Mutations in a minibinder against bacterial ribosomal protein uL5

The starting design is a 70-residue minibinder that lays two helices against uL5, a protein of the bacterial large ribosomal subunit. All structures and outcomes here come from computation, and none reflects a measured affinity.

Target sequence: MSLMSTYYQKVAPKLMEEFGVKNALALPRIEKVVINVGAAEALSSKDVLEKIKEQIAIITGQRPRITEAKKSISTFKLKEGDPIGVMVTLRGKMAWDFIEKFAKIIAPRIRDFRGLPDEKFDVRGNYSFGMTEQILFPQIDYAKVDKIRGLVFTIVIKNGDPEKSKKLLELLGLPFKK

Starting design: DDDDDDEDEEIIEILVNLFKKMRKYKKKGDKKGVKRAMQVAELLVMDYGEDNDELEELYNKLYEKFMKDQ

Here is the predicted structure of the unmutated complex.
């Protein structure tokens, strides 16, 4: 049973019962997954950004875009429009597939993994997690990796709050700290 | 393209299974279970039905059949 099927057939009814939600439209649910890779070294090499884009495309199945500095910051020698990272937004099946892969395959492979931190929910119940090594993804050919890089993903949850969103993700199988 | 077809097939299967659960809940007299399953079916159609006429048509057919059997 896929994670999407699990949500609609098992998780949603349980959330309605547990939180007293009478209208399913008010349920917390996955809106999208946003994946970001910051690349401060990208200021010196355009090739680094293209390599990051290729790796993220392999991991997610979707072509990412380059993120740019929004304002000039003279202390860091950043100008508005300078490339500073790579980002992709996954929706629908792509988002579900990423979350399932992370929960079932990637999280168990994290070195010294003690469970997901539960303090990374924002006030709207969105969840962010930082990974230090992209090579944890099985689609990445370690022999072709130029540098080990981290990534940050954010699970954007509609109608969430920290309590409801944590319960949603626990029921979907994300291994939070006990 | 194949991913889009697989997603549409999966969504349709989920909808059918939700109505199967509704019928099981009705036989057990579980009115809360029926209501929750029906609302989740509505949520599924709201989330995926905008560009999927087949899903919306199937929902209407399954809903009418379920209401007749009540």
């Amino acid at each position: 049973m896929s994670l999407m099927s699990t949500y609609y057939q098992k998780v949603a009814p349980k959330l309605m019962e547990e939180f007293g939600v009478k209208n399913a439209l008010a349920l917390p649910r996955i809106e999208k997954v946003v994946i970001n890779v910051g690349a401060a070294e990208a200021l010196s090499s355009k090739d680094v950004l293209e390599k990051i884009k290729e790796q993220i495309a392999i991991i997610t199945g979707q072509r990412p875009r380059i993120t740019e500095a929004k304002k000039s910051i003279s202390t860091f020698k950043l100008k508005e429009g300078d490339p500073i990272g790579v980002m992709v937004t996954l929706r629908g099946k792509m988002a579900w597939d990423f979350i399932e892969k992370f929960a079932k395959i990637i999280a168990p492979r994290i070195r010294d993994f003690r469970g997901l931190p539960d303090e990374k929910f924002d006030v709207r119940g969105n969840y962010s997690f930082g990974m230090t090594e992209q090579i944890l993804f099985p689609q990445i050919d370690y022999a072709k990796v130029d540098k080990i890089r981290g990534l940050v993903f954010t699970i954007v949850i509609k109608n969430g709050d920290p309590e409801k969103s944590k319960k949603l993700l626990e029921l979907l199988g994300l291994p939070f700290k006990k | 393209d194949d991913d889009d077809d697989d997603e549409d097939e999966e969504i349709i299967e989920i909808l059918v299974n939700l109505f199967k659960k509704m019928r099981k809940y009705k036989k057990k007299g579980d009115k809360k279970g029926v209501k929750r399953a029906m609302q989740v079916a509505e949520l599924l159609v709201m989330d995926y039905g905008e560009d999927n006429d087949e899903l919306e048509e199937l929902y209407n057919k399954l809903y009418e059949k379920f209401m007749k059997d009540q």

Binder helix 1 runs along target M4, S5, Y8 and Q9 and reaches K93. Helix 2 also meets target Y8 and extends over M16, the K22–L25 stretch and R29. Each mutant is compared with the parent sequence, the best design so far.

1. D6A+R36I. Binder D6 has no steady contact, while R36 touches target M16 and forms a salt bridge with E17. The variant is predicted to be about as able to bind as the parent sequence, which is kept. A6 stays free and I36 rests on target P13 and E17, suggesting that the bridge is dispensable.

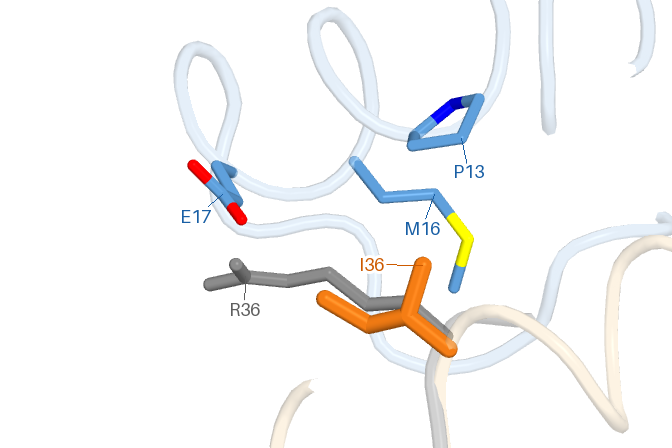
R36I, with the old side chain gray, the new one orange and target P13, M16 and E17 blue. In every panel, a dashed line is a polar contact in that particular model; the discussion ignores those that don't recur across predictions.

2. E10D+Q39K. Binder E10 hydrogen-bonds to target S2, touches M4 and pairs with K93; Q39 contacts target M16, N23 and the K22 and A24 backbones. Carrying both mutations, the binder is expected to bind far worse. D10 keeps only its salt bridge, and K39 loses target N23 and A24. Aspartate may be too short, though either mutation could be responsible.

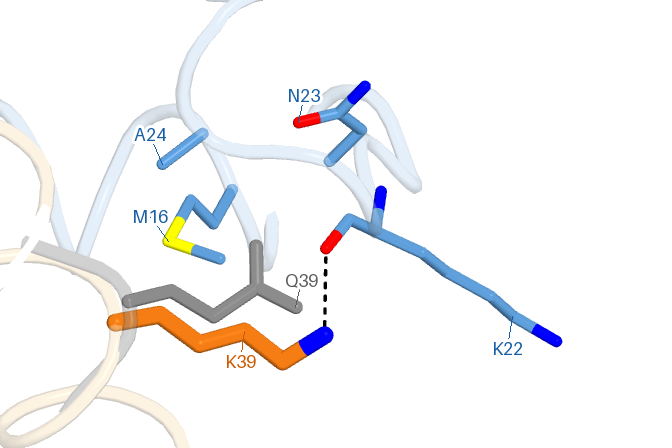
Q39K beside target M16, K22, N23 and A24.

3. E10K+I14F. Binder E10 pairs with target K93, and I14 sits against target M4, S5 and Y8. In the prediction, this mutant looks like a large step backward. No reliable pose emerges, so charge repulsion and crowding by the ring remain conjectures.

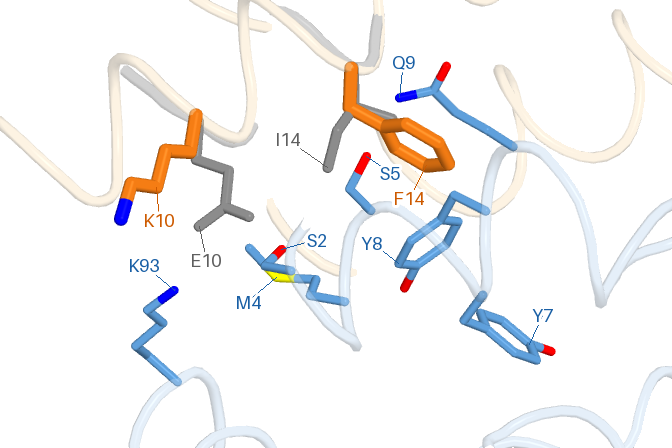
I14F+E10K laid onto the earlier design's pose, near target S2, M4, S5, Y8 and K93.

4. Q39L+L43Y. Binder Q39 hydrogen-bonds to the target backbone, and L43 lies among target Y8, A24, L25 and R29. The variant is predicted to be far less able to bind. Its placement is uncertain, but leucine cannot make glutamine's hydrogen bonds, and tyrosine may be too bulky.

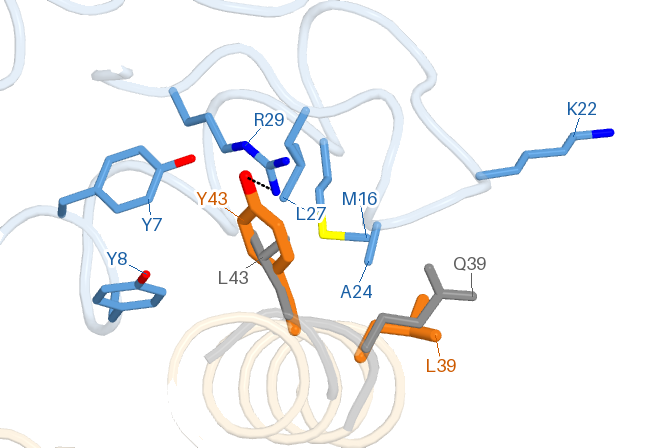
L43Y+Q39L with target Y8, M16, K22, A24 and R29.

5. I14T+L44H. Binder I14 and L44 both touch target Y8. With these mutations, computed binding is far worse. Both replacements still reach that ring and T14 hydrogen-bonds to target S5, but the salt bridges to target K93 and E17 disappear. Polar groups probably suit this hydrophobic patch poorly.

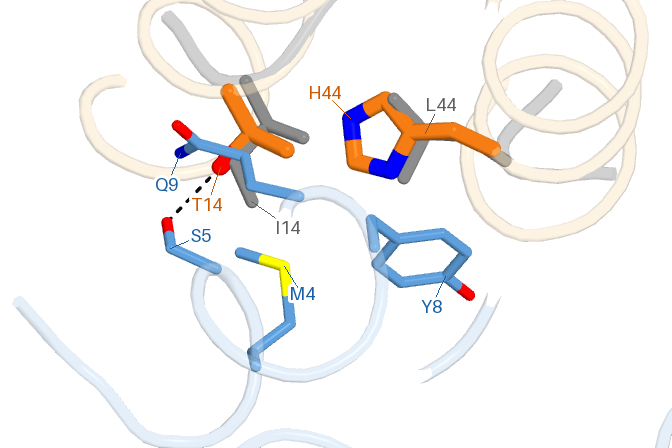
I14T+L44H with target M4, S5, Y8 and Q9.

6. K21M+Q39K. Binder K21 hydrogen-bonds to the target backbone at Q9, as Q39 does at K22 and A24. The modelled result looks like a wash, and the parent sequence stands. M21 touches target Q9, binder N17 gains a hydrogen bond to it, and K39 retains only target M16. This points to E10D as the main problem in mutant 2, unless K21M compensates here.

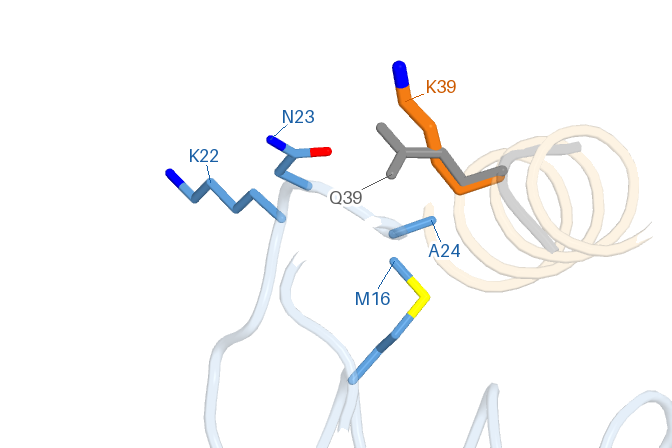
Q39K with target M16, K22, N23 and A24.

7. I11A+Y48W. Binder I11 grazes target M4, while Y48 contacts target M4 and Y8 and hydrogen-bonds to W96. The variant is predicted to be better able to bind and becomes the parent sequence. A11 remains peripheral. W48 lies against target M4, Y8, G92, K93 and W96 and hydrogen-bonds to Y8, while binder E10 leaves target M4. A more hydrophobic ring may help, although neither mutation is tested alone.

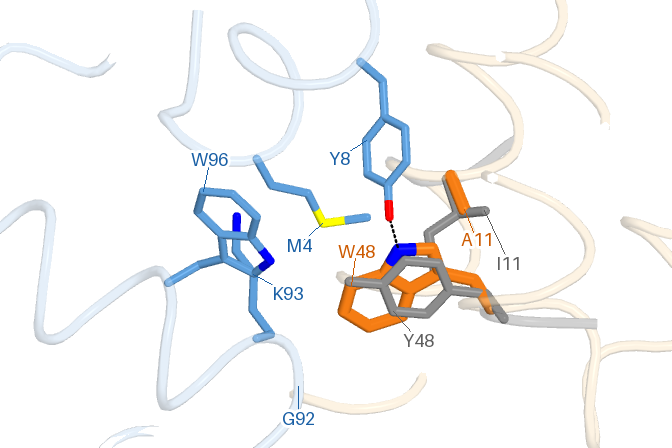
Y48W+I11A with target M4, Y8, G92, K93 and W96.

8. I14F+N17L. Binder I14 meets target M4, S5 and Y8, and N17 leans on target Q9. Carrying this pair, the binder is expected to bind far worse. As with mutant 3, it cannot be placed confidently, which casts suspicion on the shared phenylalanine.

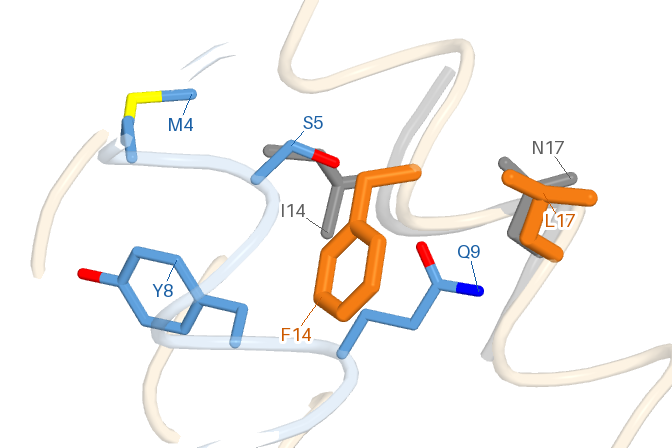
I14F+N17L with target M4, S5, Y8 and Q9.

9. E7I+L18Y. Binder E7 touches target K93, and L18 only brushes target Y8 and Q9. The prediction shows a large setback. I7 adds target M4, and Y18 presses on target Y8 and Q9, hydrogen-bonding to the former's backbone. Despite further gains nearby, binder E10 loses its salt bridge, and N17 and K21 lose their contacts with target Q9. The new contacts may displace more useful ones.

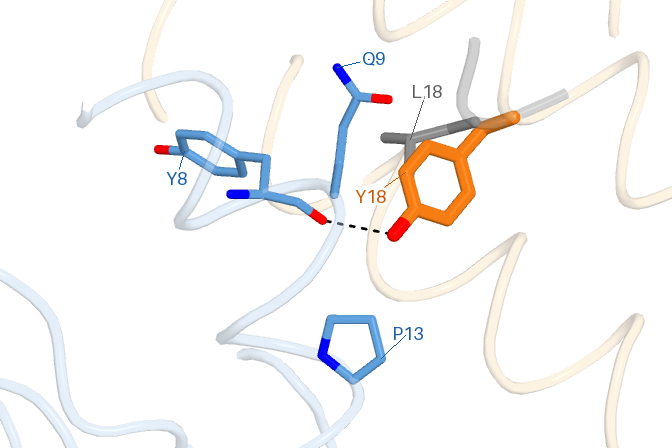
L18Y with target Y8, Q9 and P13.

10. I14Q+L44F. Binder I14 and L44 both offer aliphatic surface to target Y8. The variant is predicted to be much less able to bind. F44 keeps that contact, but Q14 trades it and target M4 for hydrogen bonds to S5 and Q9, and binder E10 loses its salt bridge. Added hydrogen bonds seem a poor substitute for nonpolar packing.

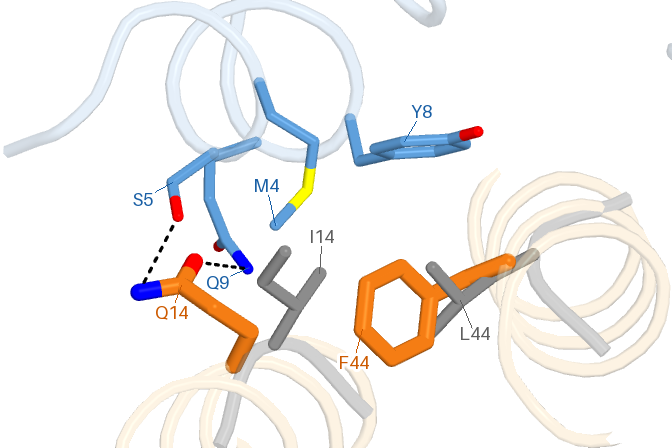
I14Q+L44F with target M4, S5, Y8 and Q9.

11. E7W+L44R. Binder E7 rests on target K93, and L44 on target Y8. With both replaced, computed binding is far worse. There is no dependable pose, though burying arginine's charge beside target Y8 is a plausible cost.

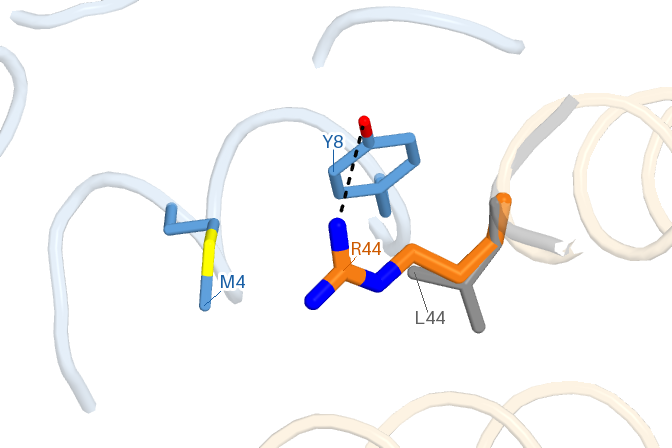
L44R with target M4 and Y8.

12. E10L+L43Y. Binder E10 engages target S2 and K93, and L43 fits among target Y8, A24, L25 and R29. As modelled, the mutant looks like a major step backward. Like the earlier L43Y mutant, it has no settled placement, consistent with crowding, and losing the acid may add to the cost.

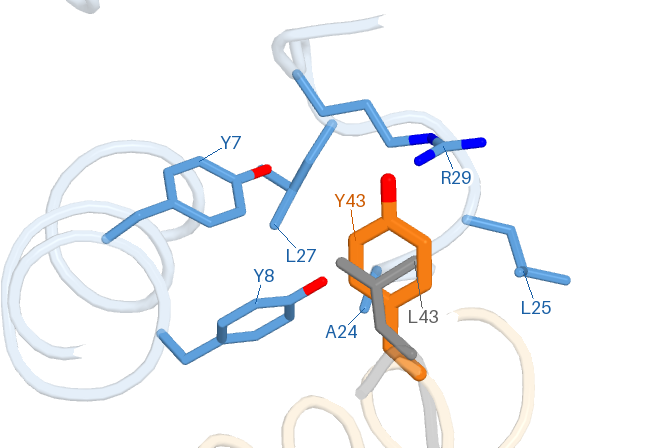
L43Y with target Y7, Y8, A24, L25, L27 and R29.

13. I14D+L18Y. Binder I14 covers target M4, S5 and Y8, while L18 skims target Y8 and Q9. The variant is predicted to be far less able to bind. Its contacts cannot be assigned, but aspartate would put a charge on a largely nonpolar patch, and L18Y has already accompanied a large loss.

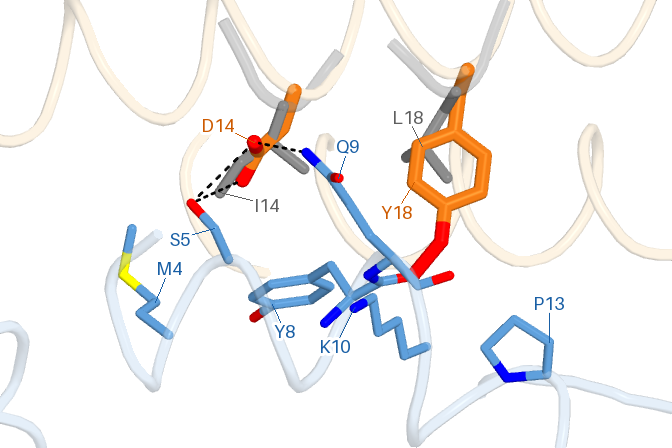
I14D+L18Y with target M4, S5, Y8, Q9 and P13.

14. I14V+L43F. Binder I14 and L43 reach target Y8 from separate helices. Carrying these mutations, the binder is expected to bind far worse. V14 loses target M4, and F43 leaves target Y8 while gaining Y7 and L27. Both remain hydrophobic, so shape appears to matter at one or both positions.

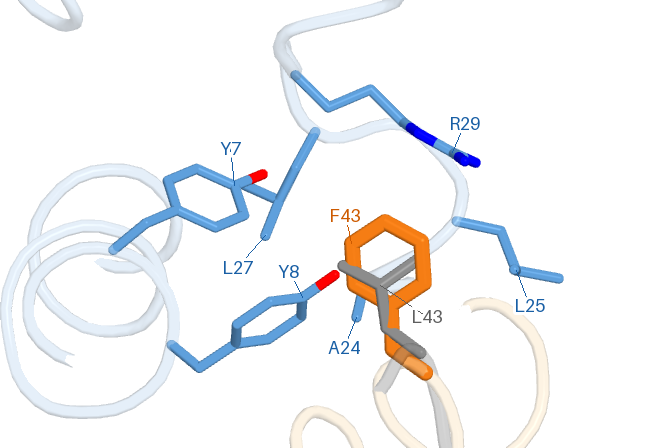
L43F with target Y7, Y8, A24, L25, L27 and R29.

15. E7D+K21F. Binder E7 touches target K93, and K21 bonds to the backbone of target Q9. The prediction is essentially a tie, so neither mutation is kept. D7 and F21 touch the same partners, while binder E10 and N17 gain hydrogen bonds to target S5 and Q9, respectively. Both mutated positions seem to allow some variation.

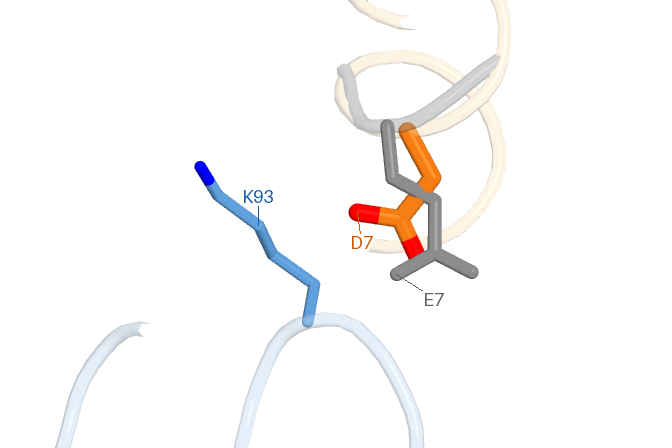
E7D beside target K93.

16. K28A+R36I. Binder K28 makes no lasting contact, and R36 lies on target M16 and E17. The variant is predicted to be about equally able to bind, leaving the parent sequence unchanged. A28 stays clear and I36 shifts to target P13, again suggesting a tolerant edge.

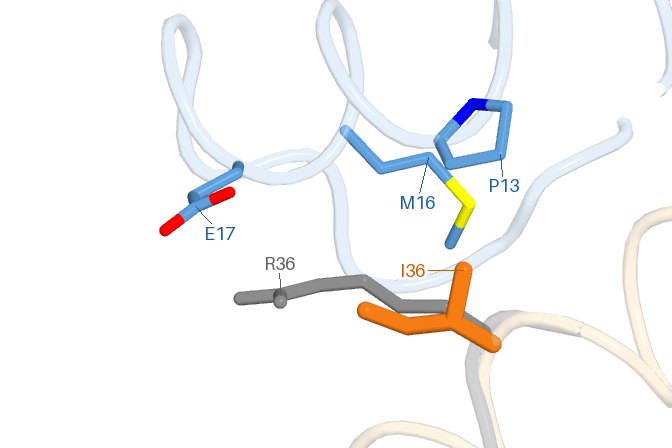
R36I with target P13, M16 and E17.

17. K21M+W48F. Binder K21 bonds to the backbone of target Q9, and W48 spans target M4, Y8, G92, K93 and W96. With this pair, the binder is predicted to bind better, and both mutations are kept. M21 rests on target Q9, and F48 touches only target M4 and Y8. Binder D6 now touches target K93, E7 bonds to that residue's backbone, and E10 regains target M4. The smaller ring may let helix 1 settle, although its effect cannot be separated from that of K21M.

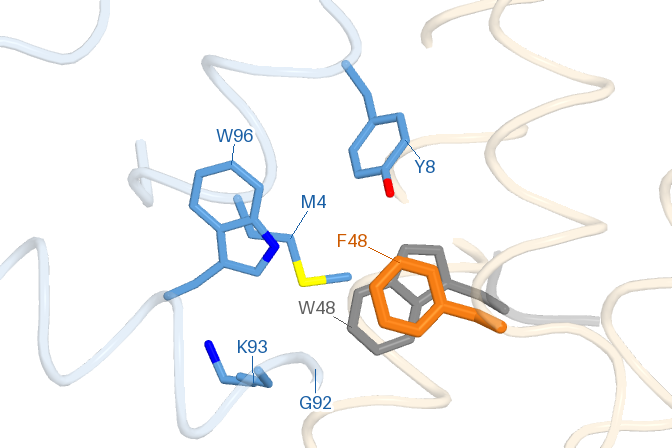
W48F with target M4, Y8, G92, K93 and W96.

The best design overall is mutant 17, which carries I11A+K21M+Y48F relative to the start. Its interface is modelled with confidence, and it is predicted to bind far better than the starting design.

Final sequence: DDDDDDEDEEAIEILVNLFKMMRKYKKKGDKKGVKRAMQVAELLVMDFGEDNDELEELYNKLYEKFMKDQ

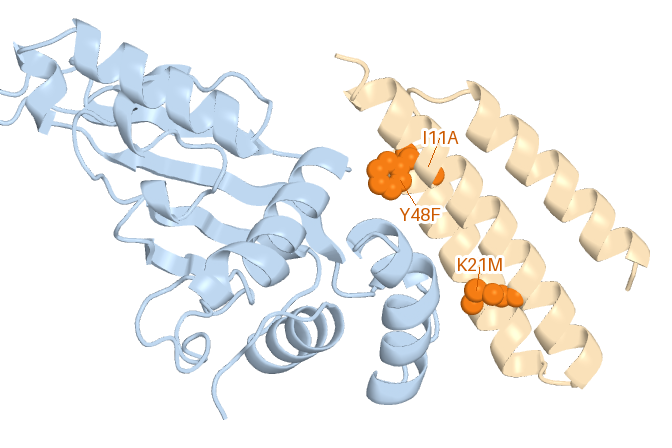
The final complex, with the target pale blue, the binder pale orange and side chains that differ from the start as orange spheres.

The predictions favor a closely fitted hydrophobic cluster around target Y8 and M4, built from binder I14, V40, L43, L44 and an aromatic residue at 48, with phenylalanine in the best design. Every mutant altering 14, 43 or 44 fares far worse. Although each carries two mutations, together they argue against rings, polar groups and charges at these positions.

Around the cluster, the predictions favor glutamate at binder position 10, reaching target S2 and K93. Binder D47, which bonds to target Y8 and R29, is retained but untested, as are V40 and M46. Binder positions 21 and 36 accept hydrophobic side chains, and 39 appears to tolerate lysine. Extra contacts alone do not bring better predicted binding, and are best avoided where they cost the packing on target Y8 or the salt bridge to target K93.